# A minibinder against indolepyruvate oxidoreductase

A loop proline, surrounded by the binder's aromatic side chains, marked this site on indolepyruvate oxidoreductase from Ignisphaera. Every structure and outcome here reflects a computed prediction, and none was measured in a laboratory.

Target sequence: MKIEIAVCGVGGQGVVTMSAVIGEICVRRGLNVVAAETHGMAQRMGSVEVFVRIGDVEAPLISPASADYVVALEMVEALRGVRYLKRCGWILVSNIYIPPPGSDRVPSRRQVIELLSKLPIKMIVIDVEEIINRLEDPRVVNMAMLGALLSFKDISKILPIDVAEDVVQGMLGSVNREALAMGYRQALEKMNNGNGIYVSNVCTYSTAPSSNQG

Starting binder, 72 residues: MSKDKKDYANSIAISTKILMLFKGEPYSEEIFEEGVQYFKDLYKEFKGEDLTEEEEKELKELAKELLKELDQ

Co-folded model of the target and the binder:
């Protein structure tokens, strides 16, 4: 079994911290995990990207465009990270929007969603702004998005939400644990009702429902 | 190997659409070639080697088919 995850965001959003939390969950579960940062594509733009591989990782390096999941902590970064996603893989997109200062050609929130919704991918948009407002803590973006990732069945089978909550409580404290739980619940709810879910027509050709990605 | 090629071609097609958005421009062969170069750089970073001319040609053909599929 092998799962490949790319995490992307802007500096200060805790991309590396998310990978460290995943790694600790894997250690507690006795799973192999390899994490690597990329420098070439993100270095000059304030972007941070980490690639995480879990399970039977026979290859020493992550292949390009092979991620099962892309987790984007910021909307414009989703456009950069989606290039790593395999055909009909899932991208989880935070609605946090932090356009680079001084740039006059940055896509709007609407333009980001419109483009991504037309690609041969599956997308879920997570209302992280709601979570931040309820917890009154803007620093929990990464844990809210990790919670959303953990709602996917093939992830939850190997990274159970209860283990993740314990790890987050110990490493980051109760506000982050609550953000994790809120993100998890929001993603489950969205899978049930379809709000914020975008599935390409080419991805619905398979016999498996998109919401049952597992 | 054919599975990898489809994913690589998707990355090129995706990069092309993203470049069109950032530039505010319609499809052109110049933008497509820029998307191809983006993937070549990514491939080298991840694999430590360059695509061959034959591999690049095959990927470009597949990527153009996928771009048509996206109703560009």
């Amino acid at each position: 079994m092998k799962i490949e995850i790319a995490v992307c965001g802007v500096g200060g959003q805790g991309v590396v911290t998310m990978s460290a939390v995943i790694g600790e969950i894997c250690v507690r579960r006795g799973l192999n995990v390899v994490a690597a940062e990329t420098h070439g594509m993100a270095q000059r733009m304030g972007s941070v990207e980490v690639f995480v591989r879990i399970g039977d990782v026979e290859a020493p390096l992550i292949s390009p465009a092979s991620a099962d999941y892309v987790v984007a902590l910021e909307m414009v970064e989703a456009l950069r990270g989606v290039r790593y996603l395999k055909r009909c893989g899932w991208i989880l997109v935070s609605n946090i929007y932090i356009p680079p200062p001084g740039s006059d050609r940055v896509p709007s929130r609407r333009q980001v969603i419109e483009l991504l919704s037309k690609l041969p991918i599956k997308m879920i948009v997570i209302d992280v702004e709601e979570i931040i407002n309820r917890l009154e803590d803007p620093r929990v973006v990464n844990m809210a998005m990790l919670g959303a990732l953990l709602s996917f069945k093939d992830i939850s089978k190997i990274l159970p939400i209860d283990v993740a909550e314990d790890v987050v409580q110990g490493m980051l404290g109760s506000v982050n644990r609550e953000a994790l739980a809120m993100g998890y619940r929001q993603a489950l709810e969205k899978m049930n009702n379809g709000n914020g879910i975008y599935v390409s027509n080419v991805c619905t050709y398979s016999t498996a429902p998109s919401s049952n990605q597992g | 190997m054919s599975k990898d090629k489809k994913d690589y071609a998707n990355s090129i097609a995706i990069s092309t659409k993203i470049l069109m958005l950032f530039k505010g421009e319609p499809y052109s062969e110049e933008i497509f070639e820029e998307g191809v170069q983006y993937f070549k750089d990514l491939y080298k970073e991840f694999k430590g080697e360059d695509l061959t001319e034959e591999e690049e040609k095959e990927l470009k053909e597949l990527a153009k088919e996928l771009l048509k599929e996206l109703d560009q």

That proline, target Pro64, met Tyr8 from binder helix 1 and Phe39, Leu42 and Phe46 from helix 2. Helix 1 ran from the target's Lys86 and Arg87 to a hydrophobic patch around its Leu79 and Pro107, while helix 3 reached target Pro120.

## 1. Y8R+N10Y

With Y8R+N10Y in helix 1, binding was expected to fall far below that of the starting design. Arg8 gave up the tyrosine's packing on target Pro64. Tyr10 kept the hydrogen bond to target Arg87 and reached Pro120, but binder Asp7 lost its hold on target Lys86 and the Arg87 backbone. Uncovering the proline and crowding this loop may both have hurt.

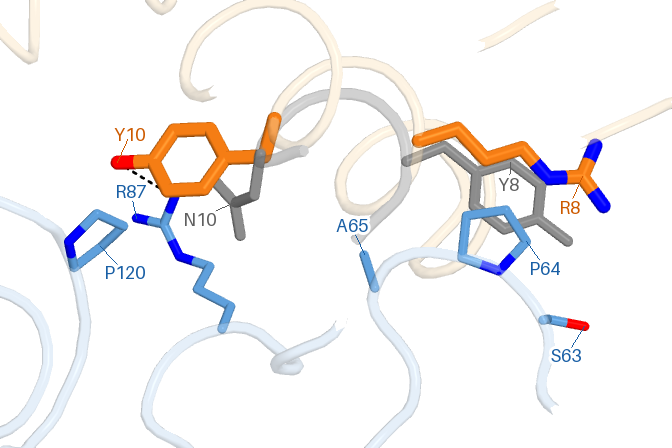
N10Y and Y8R, with old side chains gray and new ones orange, beside target Pro64, Arg87 and Pro120 in blue. Throughout, dashed lines are the polar contacts of just the one model drawn; some don't hold up in repeat predictions, and the text doesn't count them.

## 2. F39M+E45S

Introduced into helix 2, F39M+E45S was a predicted setback for binding. Phe39 had rested on target Pro64, whereas Met39 found no stable partner. Position 45 only grazed the target before and after, so the missing ring seems the likelier cause.

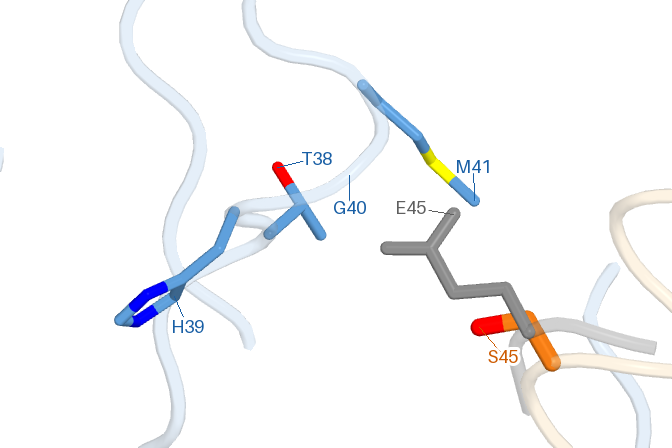
E45S near target Thr38, His39 and Met41.

## 3. D7N+I18V

The D7N+I18V mutant was predicted to bind more tightly and became the running best. In helix 1, Asn7 kept the aspartate's contacts with target Ala65, Lys86 and the Arg87 backbone, and Val18 stayed on Leu79. Binder Ile14, Ser15 and Leu21 gained packing on target Val82, Arg83 and Leu79, respectively. The smaller valine may have let the helix settle closer, though neither substitution was tested alone.

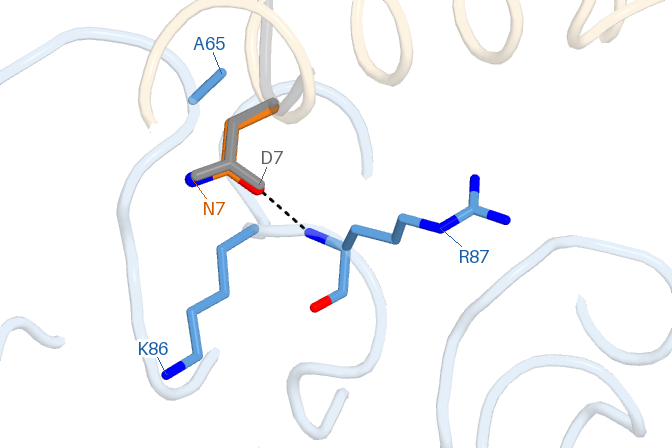
D7N beside target Ala65, Lys86 and Arg87.

## 4. F22L+Y38K

The binder with F22L+Y38K roughly matched the running best in predicted binding and was not kept. Leu22 held target Pro107 but lost the phenylalanine's reach to Val76 and Leu79, and Lys38 only brushed target Arg83, where tyrosine had packed. New contacts, from binder Lys17 to target Leu119 and binder Phe46 to target Thr38, may have compensated.

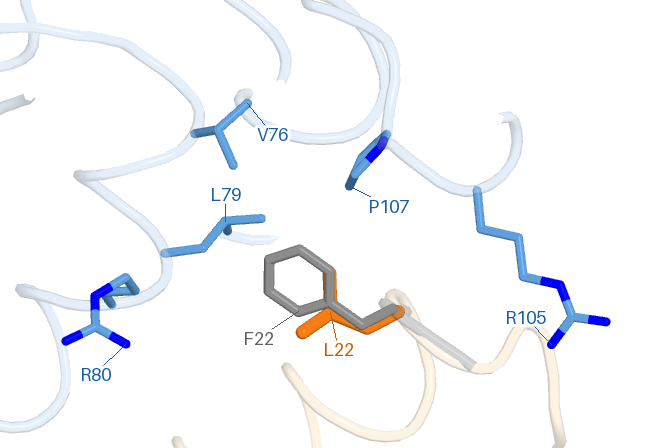
F22L facing target Val76, Leu79 and Pro107.

## 5. S11N+L21P

With S11N+L21P, binding was expected to drop sharply. Asn11 retained the serine's hydrogen bond to the target Arg83 backbone and added contact with Ala65. Pro21 kept target Pro107 and Leu115 but lost Leu79 and Gln111. Proline also lacks a backbone amide hydrogen, so it may have distorted helix 1.

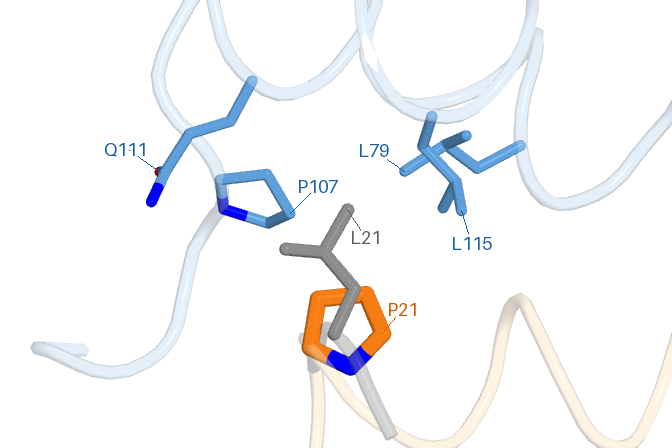
L21P among target Leu79, Pro107, Gln111 and Leu115.

## 6. N7Y+K23F

Introducing N7Y+K23F was a large predicted setback, and the binder could no longer be placed reliably. Asn7 had hydrogen-bonded to the target Arg87 backbone, and the Lys23 backbone to target Arg105. Tyrosine may have been too bulky at position 7, but there were no trustworthy new contacts to confirm this.

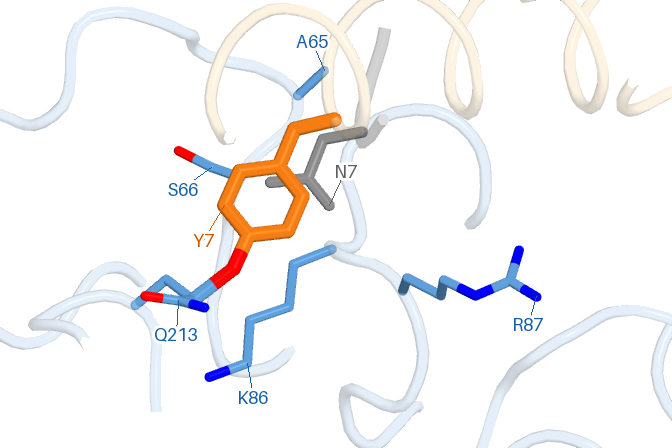
N7Y near target Ala65, Lys86 and Arg87.

## 7. V18I+L42M

The V18I+L42M complex was modelled as about as tight as the running best, which stayed in place. Ile18 added target Arg83 to its Leu79 contact. Met42 kept target Met41, Pro64 and Tyr84 and extended to Ala65 and Arg83, while binder Leu21 lost target Leu79. The broader packing brought no evident net benefit.

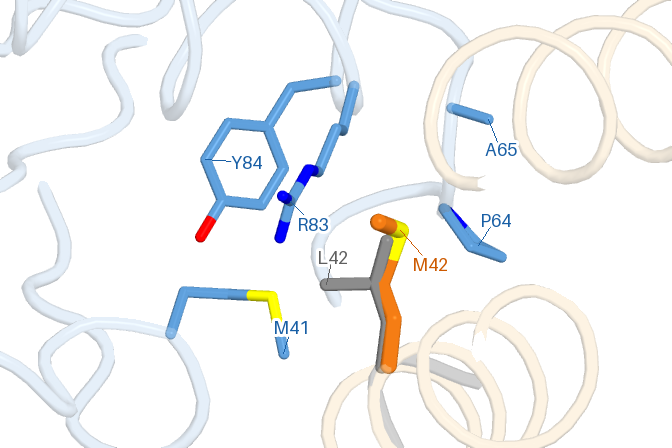
L42M among target Met41, Pro64, Arg83 and Tyr84.

## 8. N7D+F22Y

The binder with N7D+F22Y was predicted to underperform the running best. Asp7 made the same contacts as asparagine. Tyr22 gained a backbone hydrogen bond to target Arg105 but left Val76, and binder Val18 and Leu21 both slipped off target Leu79. A hydroxyl may suit this nonpolar patch poorly, although the reversion at position 7 could share the blame.

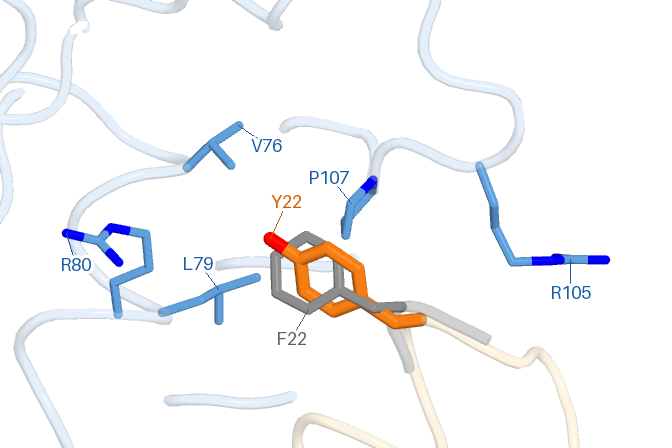
F22Y facing target Val76, Leu79, Arg105 and Pro107.

## 9. L42Y+E45N

With L42Y+E45N in helix 2, binding was expected to decrease. Tyr42 stayed on target Pro64 and Tyr84 and hydrogen-bonded to the Ala65 backbone, but lost Met41. Asn45 gave up the packing on target Thr38 and Met41 that glutamate made in the running best. The new hydrogen bond apparently did not repay these losses.

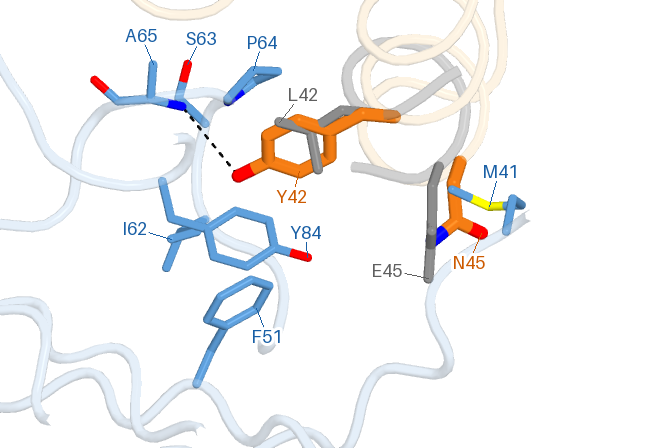
L42Y and E45N near target Met41, Pro64, Ala65 and Tyr84.

## 10. S11E+K17I

In helix 1, S11E+K17I was a major setback for computed binding. Glu11 hydrogen-bonded to the backbone of target Ala65 instead of Arg83, and Ile17 settled on target Leu115, which lysine had only skimmed. Binder Asn7, Asn10 and Ile14 all lost packing, suggesting that the long, charged glutamate fitted poorly in the serine's place.

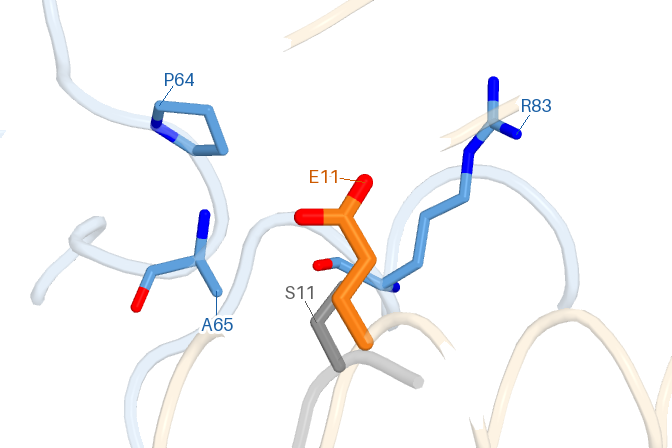
S11E beside target Pro64, Ala65 and Arg83.

## 11. N10E+I14E

The N10E+I14E mutant was predicted to bind far less tightly, with no dependable placement on the target. Asn10 had lain against target Arg87, and Ile14 against target Val82, Arg83 and Leu119. Burying a carboxylate in the isoleucine's largely hydrophobic seat would probably be costly, despite the nearby arginines.

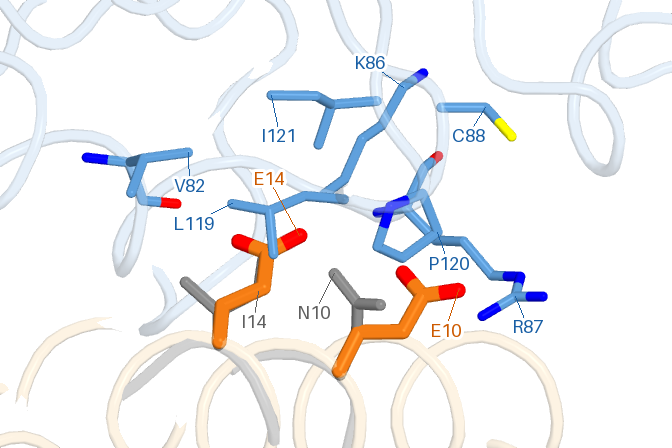
I14E and N10E laid onto the earlier design's pose, near target Val82, Arg87 and Leu119.

## 12. N10H+K47H

The binder with N10H+K47H fell far short of the running best in predicted binding. His10 kept target Arg87 and reached Pro120, while His47 loosened the lysine's contact with target Pro64. Binder Asn7 lost target Lys86 and its hydrogen bond to Arg87. This echoed mutant 1, suggesting that a ring at position 10 displaces its helical neighbour.

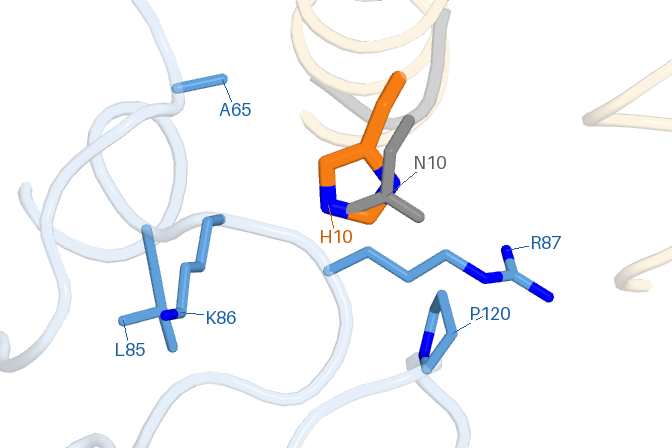
N10H beside target Lys86, Arg87 and Pro120.

## 13. F39D+L66F

With F39D+L66F, binding was expected to weaken. Asp39 lost the ring's contact with target Pro64, and Phe66 in helix 3, like leucine, hardly met target Arg87. Binder Asn7 again lost its hydrogen bond. A charge at position 39 may have disturbed how the binder's helices sat together.

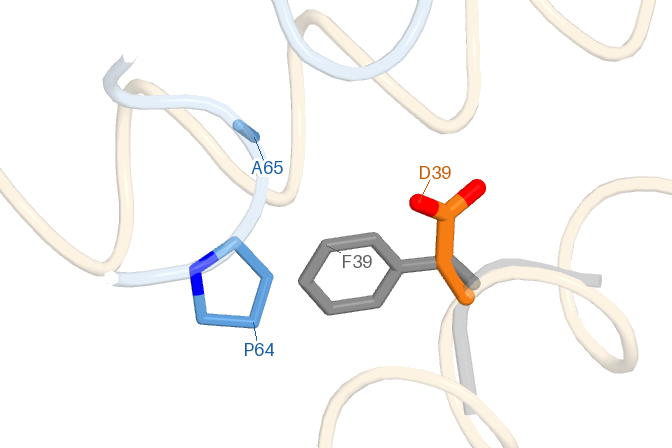
F39D near target Pro64 and Ala65.

## 14. F22Q+L70N

Introducing F22Q+L70N set predicted binding back. Gln22 abandoned target Val76, Leu79 and Pro107, and Asn70 in helix 3 let go of target Leu119. Both substitutions put polar amides opposite hydrophobic surfaces, which probably explains the lost packing.

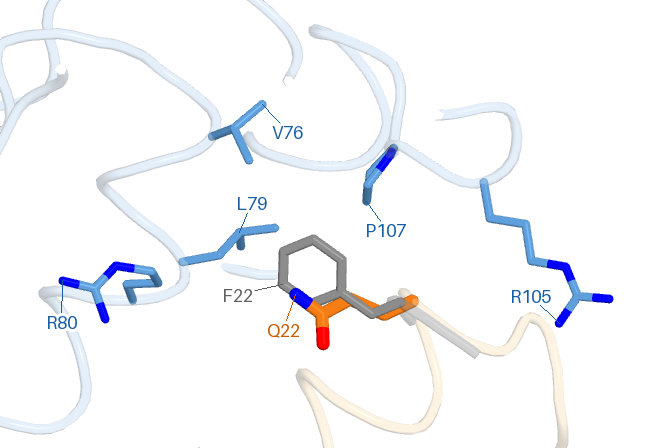
F22Q facing target Val76, Leu79, Arg105 and Pro107.

## 15. Y43R+L66Y

The Y43R+L66Y complex was modelled as less tight than the running best. Position 43 remained at the fringe of target Pro64, while Tyr66 made firmer contact with target Arg87 than leucine had. The contacts do not explain the decline.

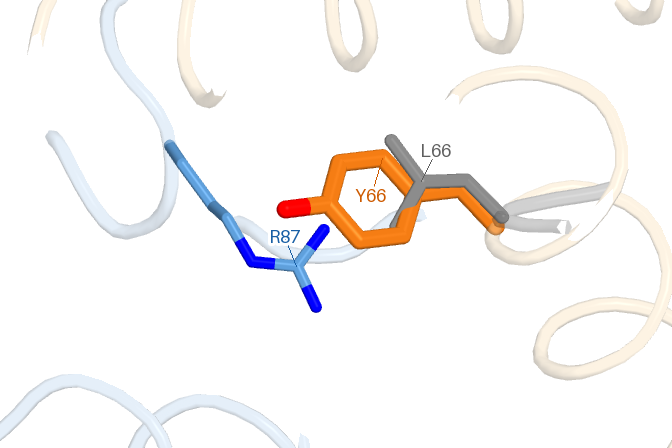
L66Y beside target Arg87.

## 16. N10S+L42M

The binder with N10S+L42M was predicted to outbind the running best and replaced it. Ser10 stayed against target Arg87, and Met42 held target Pro64 and Tyr84 but not Met41. Binder Ile14, Lys17 and Phe46 gained target Pro120, Leu119 and Tyr84, respectively, while binder Ser15, Phe39 and Leu70 shed contacts. L42M had been neutral alongside V18I, which hints that the small serine helped, without isolating its effect.

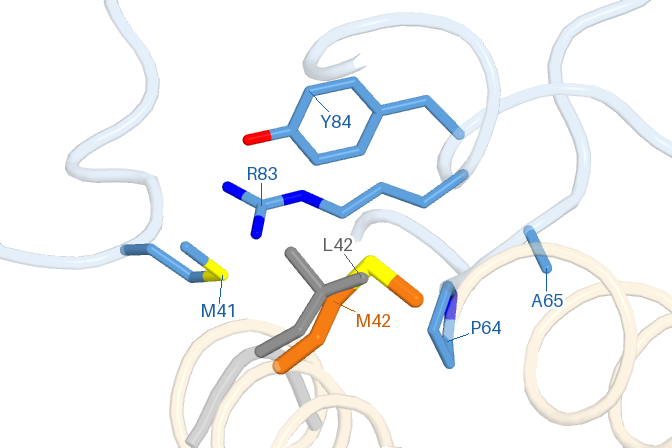
L42M among target Met41, Pro64 and Tyr84.

## 17. V18L+F46M

With V18L+F46M, binding was expected to decrease relative to the new running best. Leu18 added target Leu79 and Arg83 to the valine's Leu115 contact, but binder Leu21 lost target Leu79 and Gln111. Met46 kept target Phe51, Pro64 and Tyr84 while losing Ile62 and Ser63. Leucine may have crowded its neighbour, and methionine probably covered the loop less well than a flat ring.

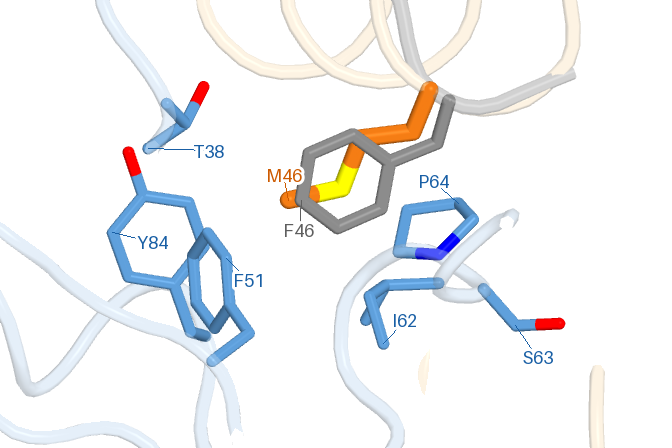
F46M among target Phe51, Ile62, Ser63, Pro64 and Tyr84.

## The final design and what the target favors

The best design was mutant 16, carrying D7N+N10S+I18V+L42M. It was predicted to bind far better than the start, with a confidently modelled interface.

Final binder: MSKDKKNYASSIAISTKVLMLFKGEPYSEEIFEEGVQYFKDMYKEFKGEDLTEEEEKELKELAKELLKELDQ

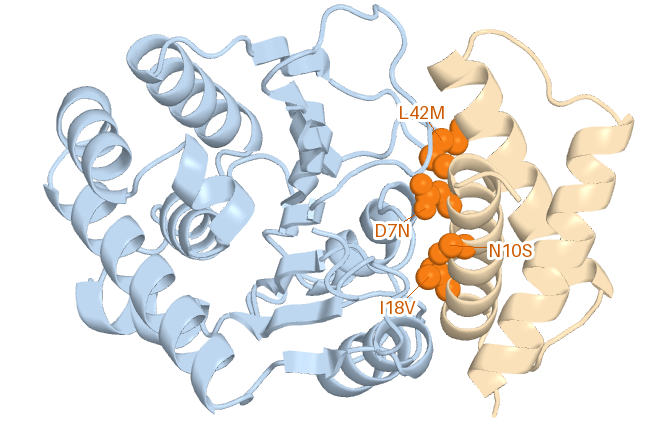
The final complex, with the target pale blue, the binder pale orange and side chains changed from the start as orange spheres.

The predictions favored hydrophobic cover over two areas. Along helix 1, binder Ile14, Val18, Leu21 and Phe22 lined the target surface from Val82 and Leu119 to Leu79 and Pro107. Around target Pro64 and Tyr84, the preferred binder residues were aromatic at positions 8 and 46, with methionine or leucine at 42. Between these areas, compact polar side chains fared best: binder Asn7 and Ser11 hydrogen-bonded to the target backbone at Arg87 and Arg83, with binder Ser10 alongside.

Because substitutions came in pairs, the cautions are inferences. The predictions disfavored rings at binder positions 7 and 10, glutamate at 10, 11 or 14, proline in helix 1, polar groups at 22 and 70, and replacement of Phe39 or Phe46. Overall they favored modest changes that preserved the nonpolar packing and the hydrogen bonds to the target's backbone.